# Reshaping a nanobody against a streptococcal TIGR04540 protein

A glutamate flanked by tyrosines lies in a loop near the start of the target, a TIGR04540 family protein from Streptococcus. It offers a binder both a charged side chain and a stretch of backbone for hydrogen bonding, with an acid-rich helix close by. The structures and outcomes here are computed by a model rather than measured, and real binding may differ.

The target sequence, possibly one domain of the protein: MSSIFDKYEYVAYPATVLTLTSELRVIIDDYREGKLDNREIEEIILFYANNNKEKLFDEDELNITVQRKLGKQRLNVLRNILKNNQK

The starting nanobody (VHH): DVQLVESGGGLVQAGGSLRVSCAASGRTDSIYSTGWFRQAPGKEREFVAAIRRSGERTYYADSVKGRFTISRDSAKNTVYLQMNSLKPEDTAVYYCAANDGPRRLRLPDLDAGLYWGQGTQVTVSS

Backbone model:
Amino acid sequence: MSSIFDKYEYVAYPATVLTLTSELRVIIDDYREGKLDNREIEEIILFYANNNKEKLFDEDELNITVQRKLGKQRLNVLRNILKNNQK
Amino acid sequence: DVQLVESGGGLVQAGGSLRVSCAASGRTDSIYSTGWFRQAPGKEREFVAAIRRSGERTYYADSVKGRFTISRDSAKNTVYLQMNSLKPEDTAVYYCAANDGPRRLRLPDLDAGLYWGQGTQVTVSS
């Protein structure tokens, strides 16, 4: 019923890969600053993986623009969340 | 800390336009979003519009969509609300509010974490 995007000022459906990447940078930085807890960032990232997959992924790997623009530390956060939630 | 000062309120005839401003000072680099609320006599304070600094996202209450525009001048640390096609029901004290985190301004549980201005009166005569 309620979405995590009802609670937080994040864009649920970014229009482009660049907009998605910009939003991911904001979200991950907020998490690293303690403004999101582990459950909340996992919920957001999984939402993007399910509802924005064509922008987030290129076939079976993260989009190269996402990888390049996030930087190594943010990319590690993103990859760990995705890996820990594979089912 | 952040201080917010509203200006630009006044009396205007129905159908007219008015622009209100919210100037921020102090620790303005800590501002996440800035927005406007309004309160008419005898009514609860209600959300009007907000703008997120990062990504330049804007949000509007349904009652003002298409008539009001929120914008930001980062060089002046000022947020504007352009109000067009004004109606008597838009009469209220307009308050600027800002937060320092990603929670939506319009959620009731954000009151404790918000910075508020003192308000500016907007009166729309019929």
């Amino acid at each position: 019923m309620s979405s995590i995007f009802d609670k937080y000022e994040y864009v649920a459906y970014p229009a482009t890969v660049l907009t998605l990447t910009s939003e991911l940078r904001v979200i991950i930085d907020d998490y690293r600053e303690g403004k999101l807890d582990n459950r909340e960032i996992e919920e957001i990232i999984l939402f993007y993986a399910n509802n924005n997959k064509e922008k987030l992924f290129d076939e079976d790997e993260l989009n190269i623009t996402v990888q390049r623009k996030l930087g190594k530390q943010r990319l590690n956060v993103l990859r760990n969340i995705l890996k820990n939630n594979q089912k | 800390d952040v201080q917010l000062v509203e200006s630009g309120g006044g009396l205007v005839q129905a159908g007219g336009s008015l622009r209100v401003s919210c100037a921020a000072s102090g620790r303005t680099d800590s501002i996440y979003s800035t927005g406007w609320f309004r309160q008419a006599p005898g009514k609860e304070r209600e959300f009007v519009a907000a703008i997120r600094r990062s990504g330049e996202r804007t949000y509007y209450a349904d009652s003002v969509k298409g008539r009001f525009t929120i914008s930001r001048d980062s060089a002046k640390n000022t947020v504007y609300l352009q109000m067009n096609s004004l109606k008597p029901e838009d009469t209220a004290v307009y308050y600027c509010a800002a937060n320092d985190g990603p929670r939506r301004l319009r959620l009731p549980d954000l009151d404790a974490g918000l910075y508020w201005g003192q308000g500016t009166q907007v009166t729309v005569s019929s």

Residues are numbered sequentially along each chain, not by an antibody scheme. The nanobody begins with all its binding loops, CDR1, CDR2 and CDR3, against the target. Each step makes one replacement in the running best and is compared with it.

## Step 1: Arg52 to Ser

Changing Arg52 to Ser in CDR2 is predicted to weaken binding. The arginine forms a salt bridge with target Glu23 and a hydrogen bond to the backbone of target Glu9, linking helix and loop. Serine is short and uncharged, so it probably cannot do either job, and the model finds no reliable placement for the variant. Arg52 stays.

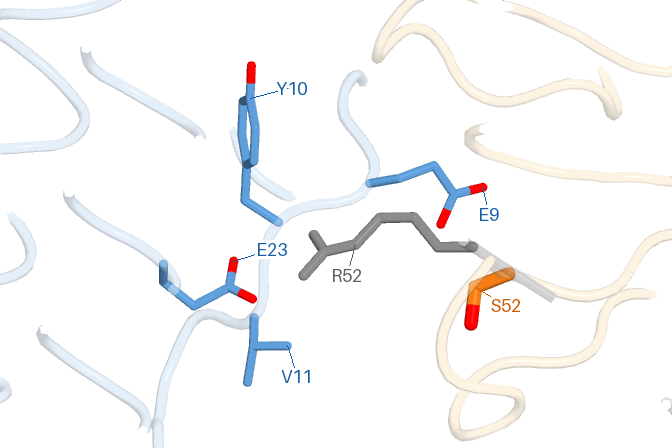
Arg52 to Ser near target Glu9 and Glu23, with the old side chain gray, the new one orange and the target's residues blue. Each close-up shows one of several predicted models, with close polar atoms joined by dashes; the discussion ignores those that don't recur across predictions.

## Step 2: Arg103 to Lys

With Arg103 to Lys in CDR3, the nanobody is much less likely to bind, by the model. Arg103 rests against target Tyr8, close to the like charge of target Lys7. Lysine keeps the positive charge, yet the variant cannot be positioned with confidence. The contacts do not explain so large an effect, and the replacement is dropped.

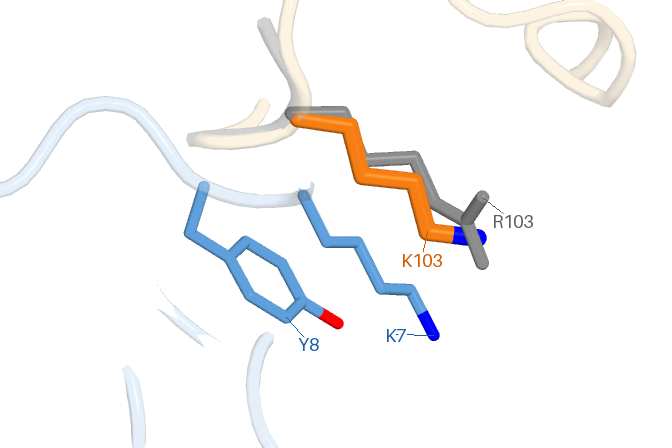
Arg103 to Lys beside target Lys7 and Tyr8.

## Step 3: Arg57 to Met

Replacing CDR2's Arg57 with Met is predicted to weaken binding sharply. The arginine lies against target Val11, a nonpolar contact that methionine might seem able to supply, but the variant's placement is uncertain. Perhaps the positive charge matters near this acidic surface. Arg57 is retained.

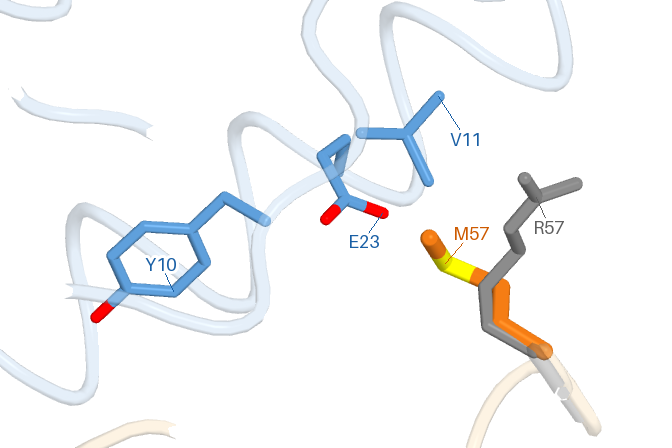
Arg57 to Met, laid onto the earlier design's pose, with target Tyr10, Val11 and Glu23.

## Step 4: Arg52 to Gly

Arg52 to Gly leaves the nanobody less likely to bind, by the model. Glycine has no side chain to reach target Glu23 or the Glu9 backbone, and again no dependable pose emerges. As with serine, losing the long, charged side chain is the likely cause. The starting design remains the running best.

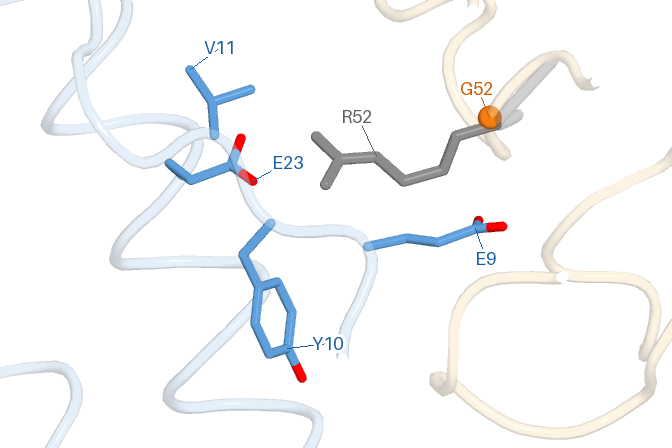
Arg52 to Gly, laid onto the earlier design's pose, with target Glu9 and Glu23.

## Step 5: Ser54 to Tyr

Changing Ser54 to Tyr in CDR2 is predicted to strengthen binding. Both residues sit against Val26 on the target's helix. The partner is the same, but an aromatic ring can plausibly cover more of the valine's nonpolar surface than a small serine can. This variant becomes the running best.

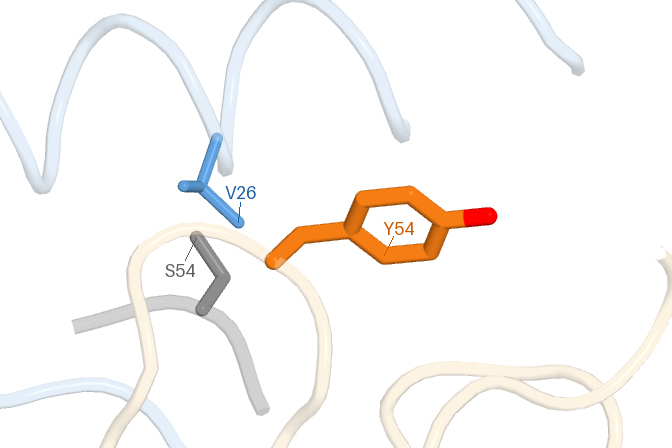
Ser54 to Tyr next to target Val26.

## Step 6: Arg104 to Phe

The model expects Arg104 to Phe, in CDR3, to weaken binding. Arg104 lies along the target from Asp6 to Glu9, pairs its backbone with that of Lys7, and hydrogen bonds to the backbone of Phe5. Phenylalanine preserves the packing and the backbone pairing, but its ring cannot donate the hydrogen bond to Phe5. That loss, perhaps with the loss of charge near acidic residues, may account for the result. Arg104 stays.

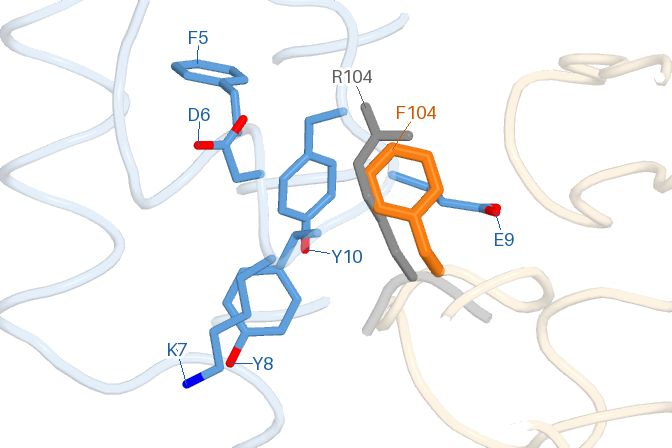
Arg104 to Phe along target Phe5 through Tyr10.

## Step 7: Arg103 to Trp

A nanobody carrying Arg103 to Trp is less likely to bind, by the model. In the running best, Arg103 touches target Lys7 as well as Tyr8. Tryptophan removes the clash of like charges but contacts only Tyr8. Any relief from repulsion seems too small to offset a poorer fit, and the replacement is set aside.

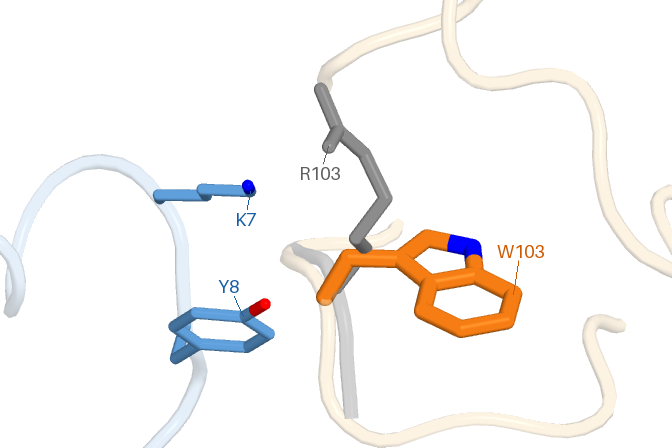
Arg103 to Trp beside target Lys7 and Tyr8.

## Step 8: Leu105 to Trp

Leu105 to Trp, in CDR3, makes the nanobody more likely to bind, by the model. Leucine only grazes target Glu9 at this stage, and so does tryptophan. The differences appear elsewhere: binder Tyr32 gains contact with target Lys35, and binder Arg52 meets target Val26 while Tyr54 loses touch with it. The larger ring may act indirectly, by shifting how the loops settle. Trp105 joins Tyr54 in the running best.

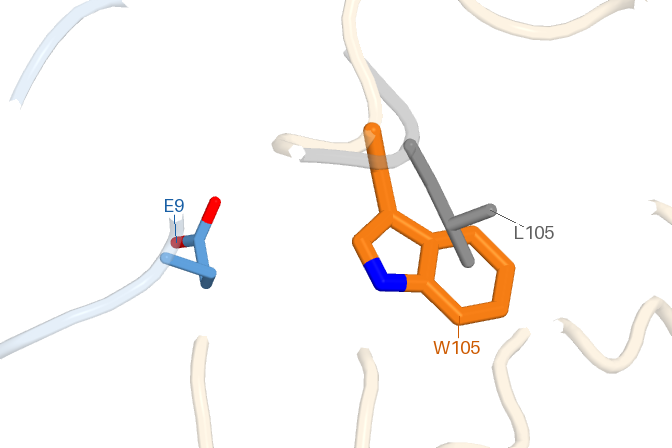
Leu105 to Trp near target Glu9.

## Step 9: Arg103 to Tyr

Predicted binding weakens with Arg103 to Tyr. Like the arginine, tyrosine leans on target Tyr8, and it brings no positive charge near target Lys7. The contacts show no clear cause, though the tryptophan result also suggests that aromatic rings fit poorly here. Arg103 is kept.

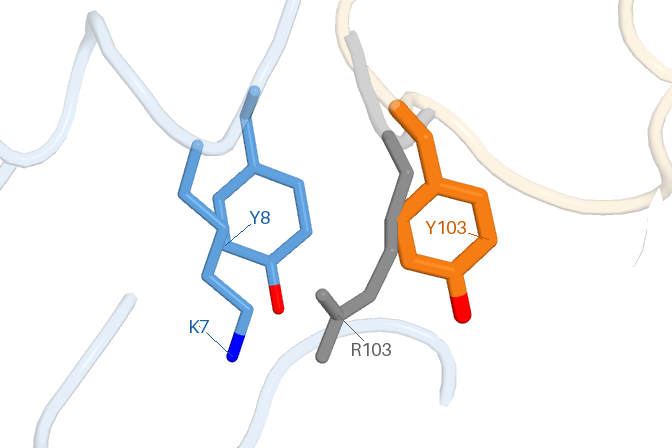
Arg103 to Tyr beside target Lys7 and Tyr8.

## Step 10: Gly55 to Ser

Gly55 to Ser, in CDR2, is predicted to weaken binding greatly. Glycine brushes target Ser22 and Val26, and serine brushes only Val26. More tellingly, binder Arg52 loses its salt bridge to target Glu23, and binder Arg57 leaves target Val11. Serine appears to disturb its neighbours in the loop, so the running best is unchanged.

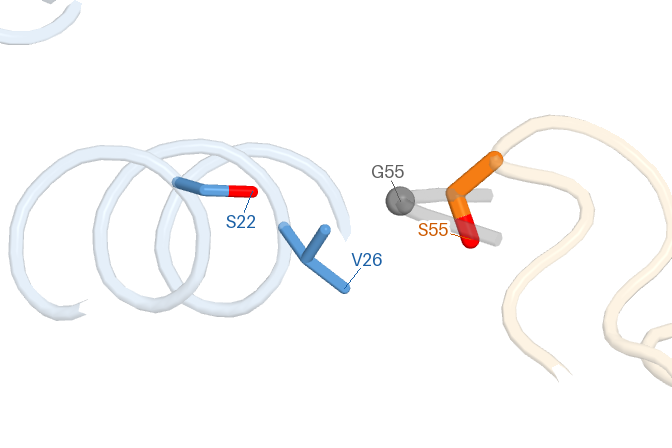
Gly55 to Ser near target Ser22 and Val26.

## Step 11: Tyr59 to His

After Tyr59 to His in CDR2, the nanobody is about as likely to bind as before, by the model. Tyrosine lies against target Glu9 and hydrogen bonds to its backbone, whereas the shorter histidine hardly reaches it. These contacts therefore seem dispensable. With no gain, Tyr59 stays.

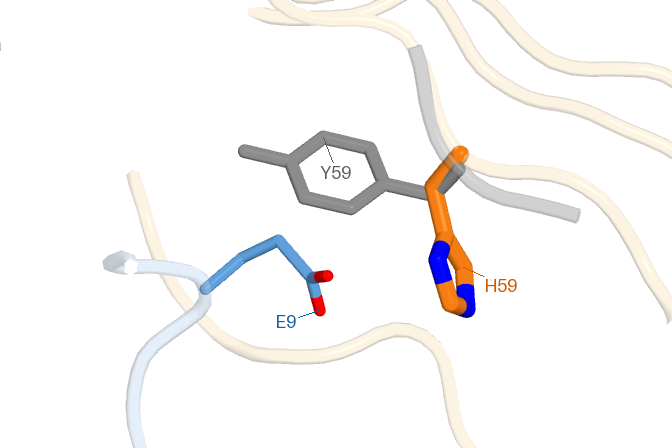
Tyr59 to His near target Glu9.

## Step 12: Gly55 to Asp

Gly55 to Asp is predicted to strengthen binding. Glycine's light contacts with target Ser22 and Val26 give way to a negative charge near target Glu23, which would normally be unfavorable. However, binder Tyr54 regains target Val26 and now both touches and hydrogen bonds to target Asp29, while binder Tyr59 loses its bond to the Glu9 backbone. Better seating of Tyr54 probably outweighs these costs. Asp55 is carried forward with Tyr54 and Trp105.

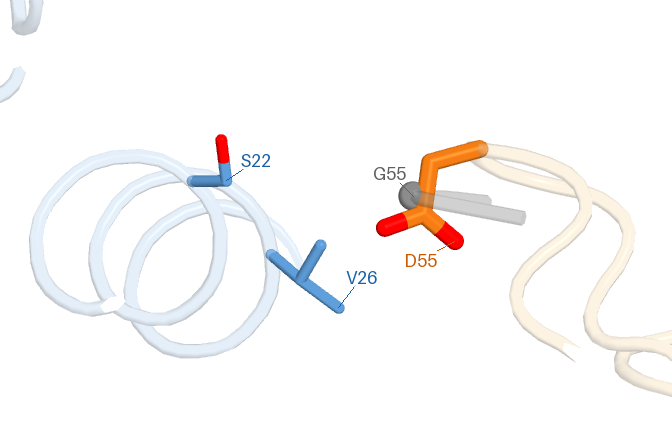
Gly55 to Asp near target Ser22 and Val26.

## Step 13: Arg103 to Ile

Arg103 to Ile leaves predicted binding essentially unchanged. Isoleucine keeps the contact with target Tyr8 and nestles against target Lys7 without repelling it. A positive charge thus appears unnecessary here, and shape may matter more, although the lysine result remains unexplained. The running best keeps Arg103.

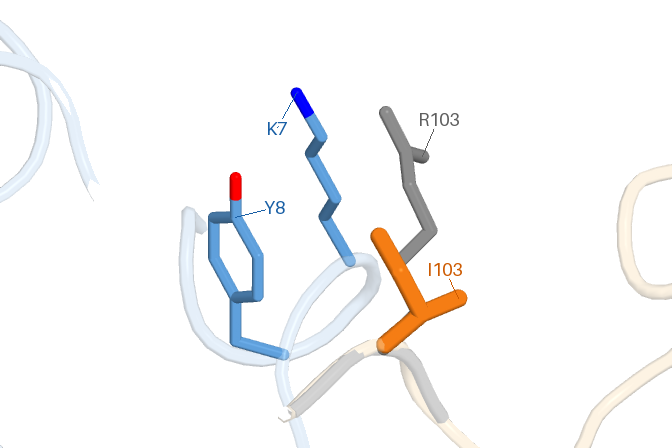
Arg103 to Ile beside target Lys7 and Tyr8.

## Step 14: Pro102 to Asp

With Pro102 to Asp in CDR3, the nanobody is far less likely to bind, by the model. Proline tucks against target Tyr8, Tyr10 and Lys35, and its backbone hydrogen bonds with that of target Glu9. The variant has no trustworthy pose. Aspartate probably suits the aromatic surroundings poorly, and it lacks the ring that stiffens the loop. Pro102 stays.

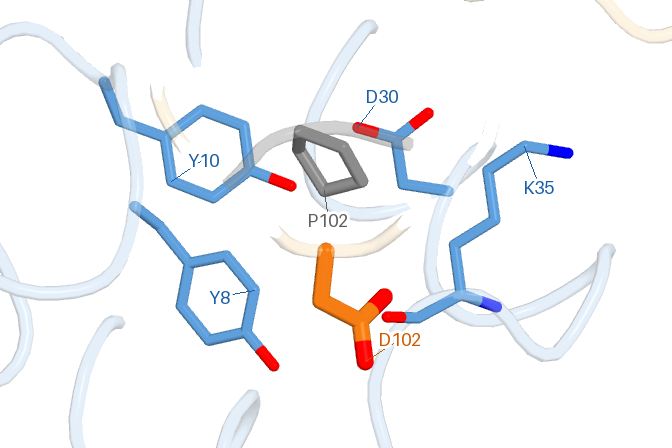
Pro102 to Asp, laid onto the earlier design's pose, with target Tyr8, Tyr10, Asp30 and Lys35.

## Step 15: Arg52 to Phe

A large weakening of binding is predicted for Arg52 to Phe. Arg52 now touches target Val26 as well as bridging to target Glu23. Phenylalanine could offer nonpolar contact but no salt bridge, and the model cannot settle on a placement. Together with serine and glycine, this suggests that bulk cannot substitute for arginine's charge and reach. The replacement is discarded.

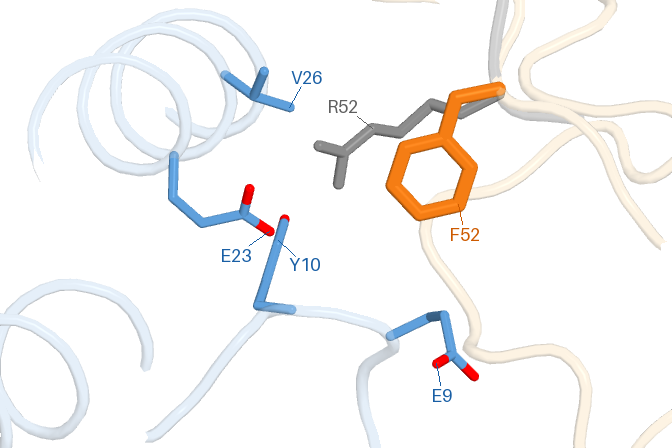
Arg52 to Phe, laid onto the earlier design's pose, with target Glu9, Glu23 and Val26.

## Step 16: Tyr32 to Phe

Tyr32 to Phe, in CDR1, makes the nanobody much less likely to bind, by the model. Tyrosine hydrogen bonds to target Asp30 and lies against Asp30 and Lys35. Without the hydroxyl, the ring contacts target Val26 instead. Binder Arg52 loses Val26, and binder Tyr54 loses target Asp29.

New hydrogen bonds, from binder Arg52 to the target's Glu9 backbone and from the backbone of binder Asp100 to target Lys35, do not compensate. The hydroxyl seems to anchor the arrangement along the helix, and Tyr32 is retained.

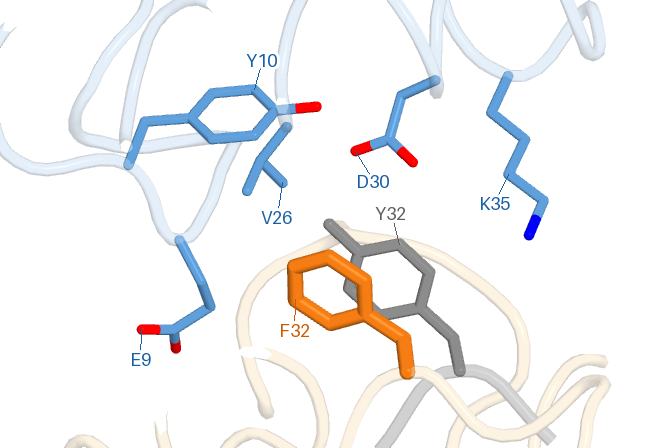
Tyr32 to Phe among target Val26, Asp30 and Lys35.

## Step 17: Asp55 to Thr

Changing Asp55 to Thr is predicted to weaken binding markedly. Threonine removes the like charge near target Glu23 and just skims target Val26. Binder Arg52 regains its bond to the Glu9 backbone but loses Val26, binder Tyr32 loses target Lys35, and binder Tyr54 loses its hydrogen bond to target Asp29. As with serine and aspartate, position 55 seems to act mainly through other residues. Asp55 stays.

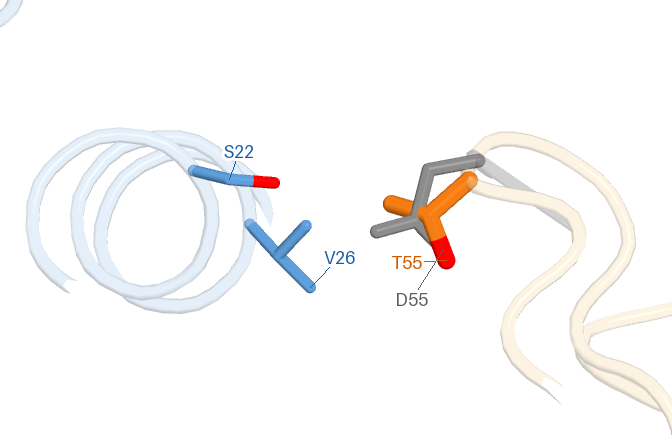
Asp55 to Thr near target Ser22 and Val26.

## The resulting design

The best design overall combines Ser54 to Tyr, Gly55 to Asp and Leu105 to Trp. By the model, it is far more likely to bind than the starting nanobody, although the predicted interface is only moderately confident.

Its sequence: DVQLVESGGGLVQAGGSLRVSCAASGRTDSIYSTGWFRQAPGKEREFVAAIRRYDERTYYADSVKGRFTISRDSAKNTVYLQMNSLKPEDTAVYYCAANDGPRRWRLPDLDAGLYWGQGTQVTVSS

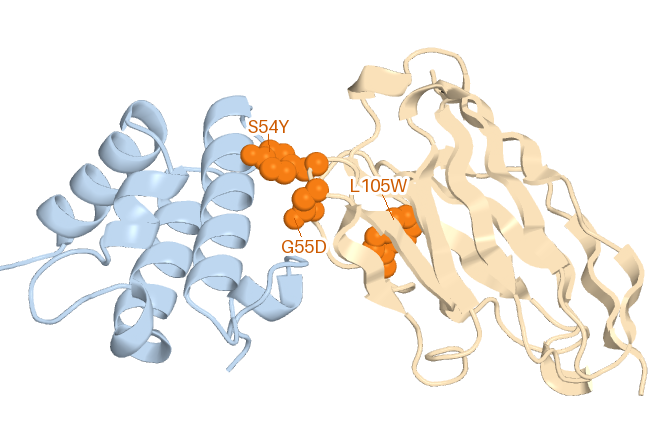
The whole final complex, with the target pale blue, the binder pale orange and the side chains that differ from the start as orange spheres.

## What this target wants from a binder

Along the target's loop, the predictions favor a CDR3 that pairs backbone with backbone. Binder Pro102 does this with target Glu9 while fitting against Tyr8, Tyr10 and Lys35. Binder Arg104 does it with target Lys7, and its long, charged side chain also bonds to the Phe5 backbone and, in the final design, forms a salt bridge with Glu9. Binder Arg57 is favored over methionine beside target Val11.

Along the helix, the predictions favor binder Arg52 opposite target Glu23, and tyrosines at binder positions 32 and 54, whose rings provide packing and whose hydroxyls can reach target Asp30 and Asp29. Asp55 and Trp105 appear to help indirectly. There is some freedom at binder position 59, which tolerates histidine, and at 103, which tolerates isoleucine.

The predictions argue against removing the positive charge at binder positions 52, 57 or 104, removing the hydroxyl at 32, or placing aspartate at 102. They also disfavor serine or threonine at 55, and lysine or aromatic rings at 103.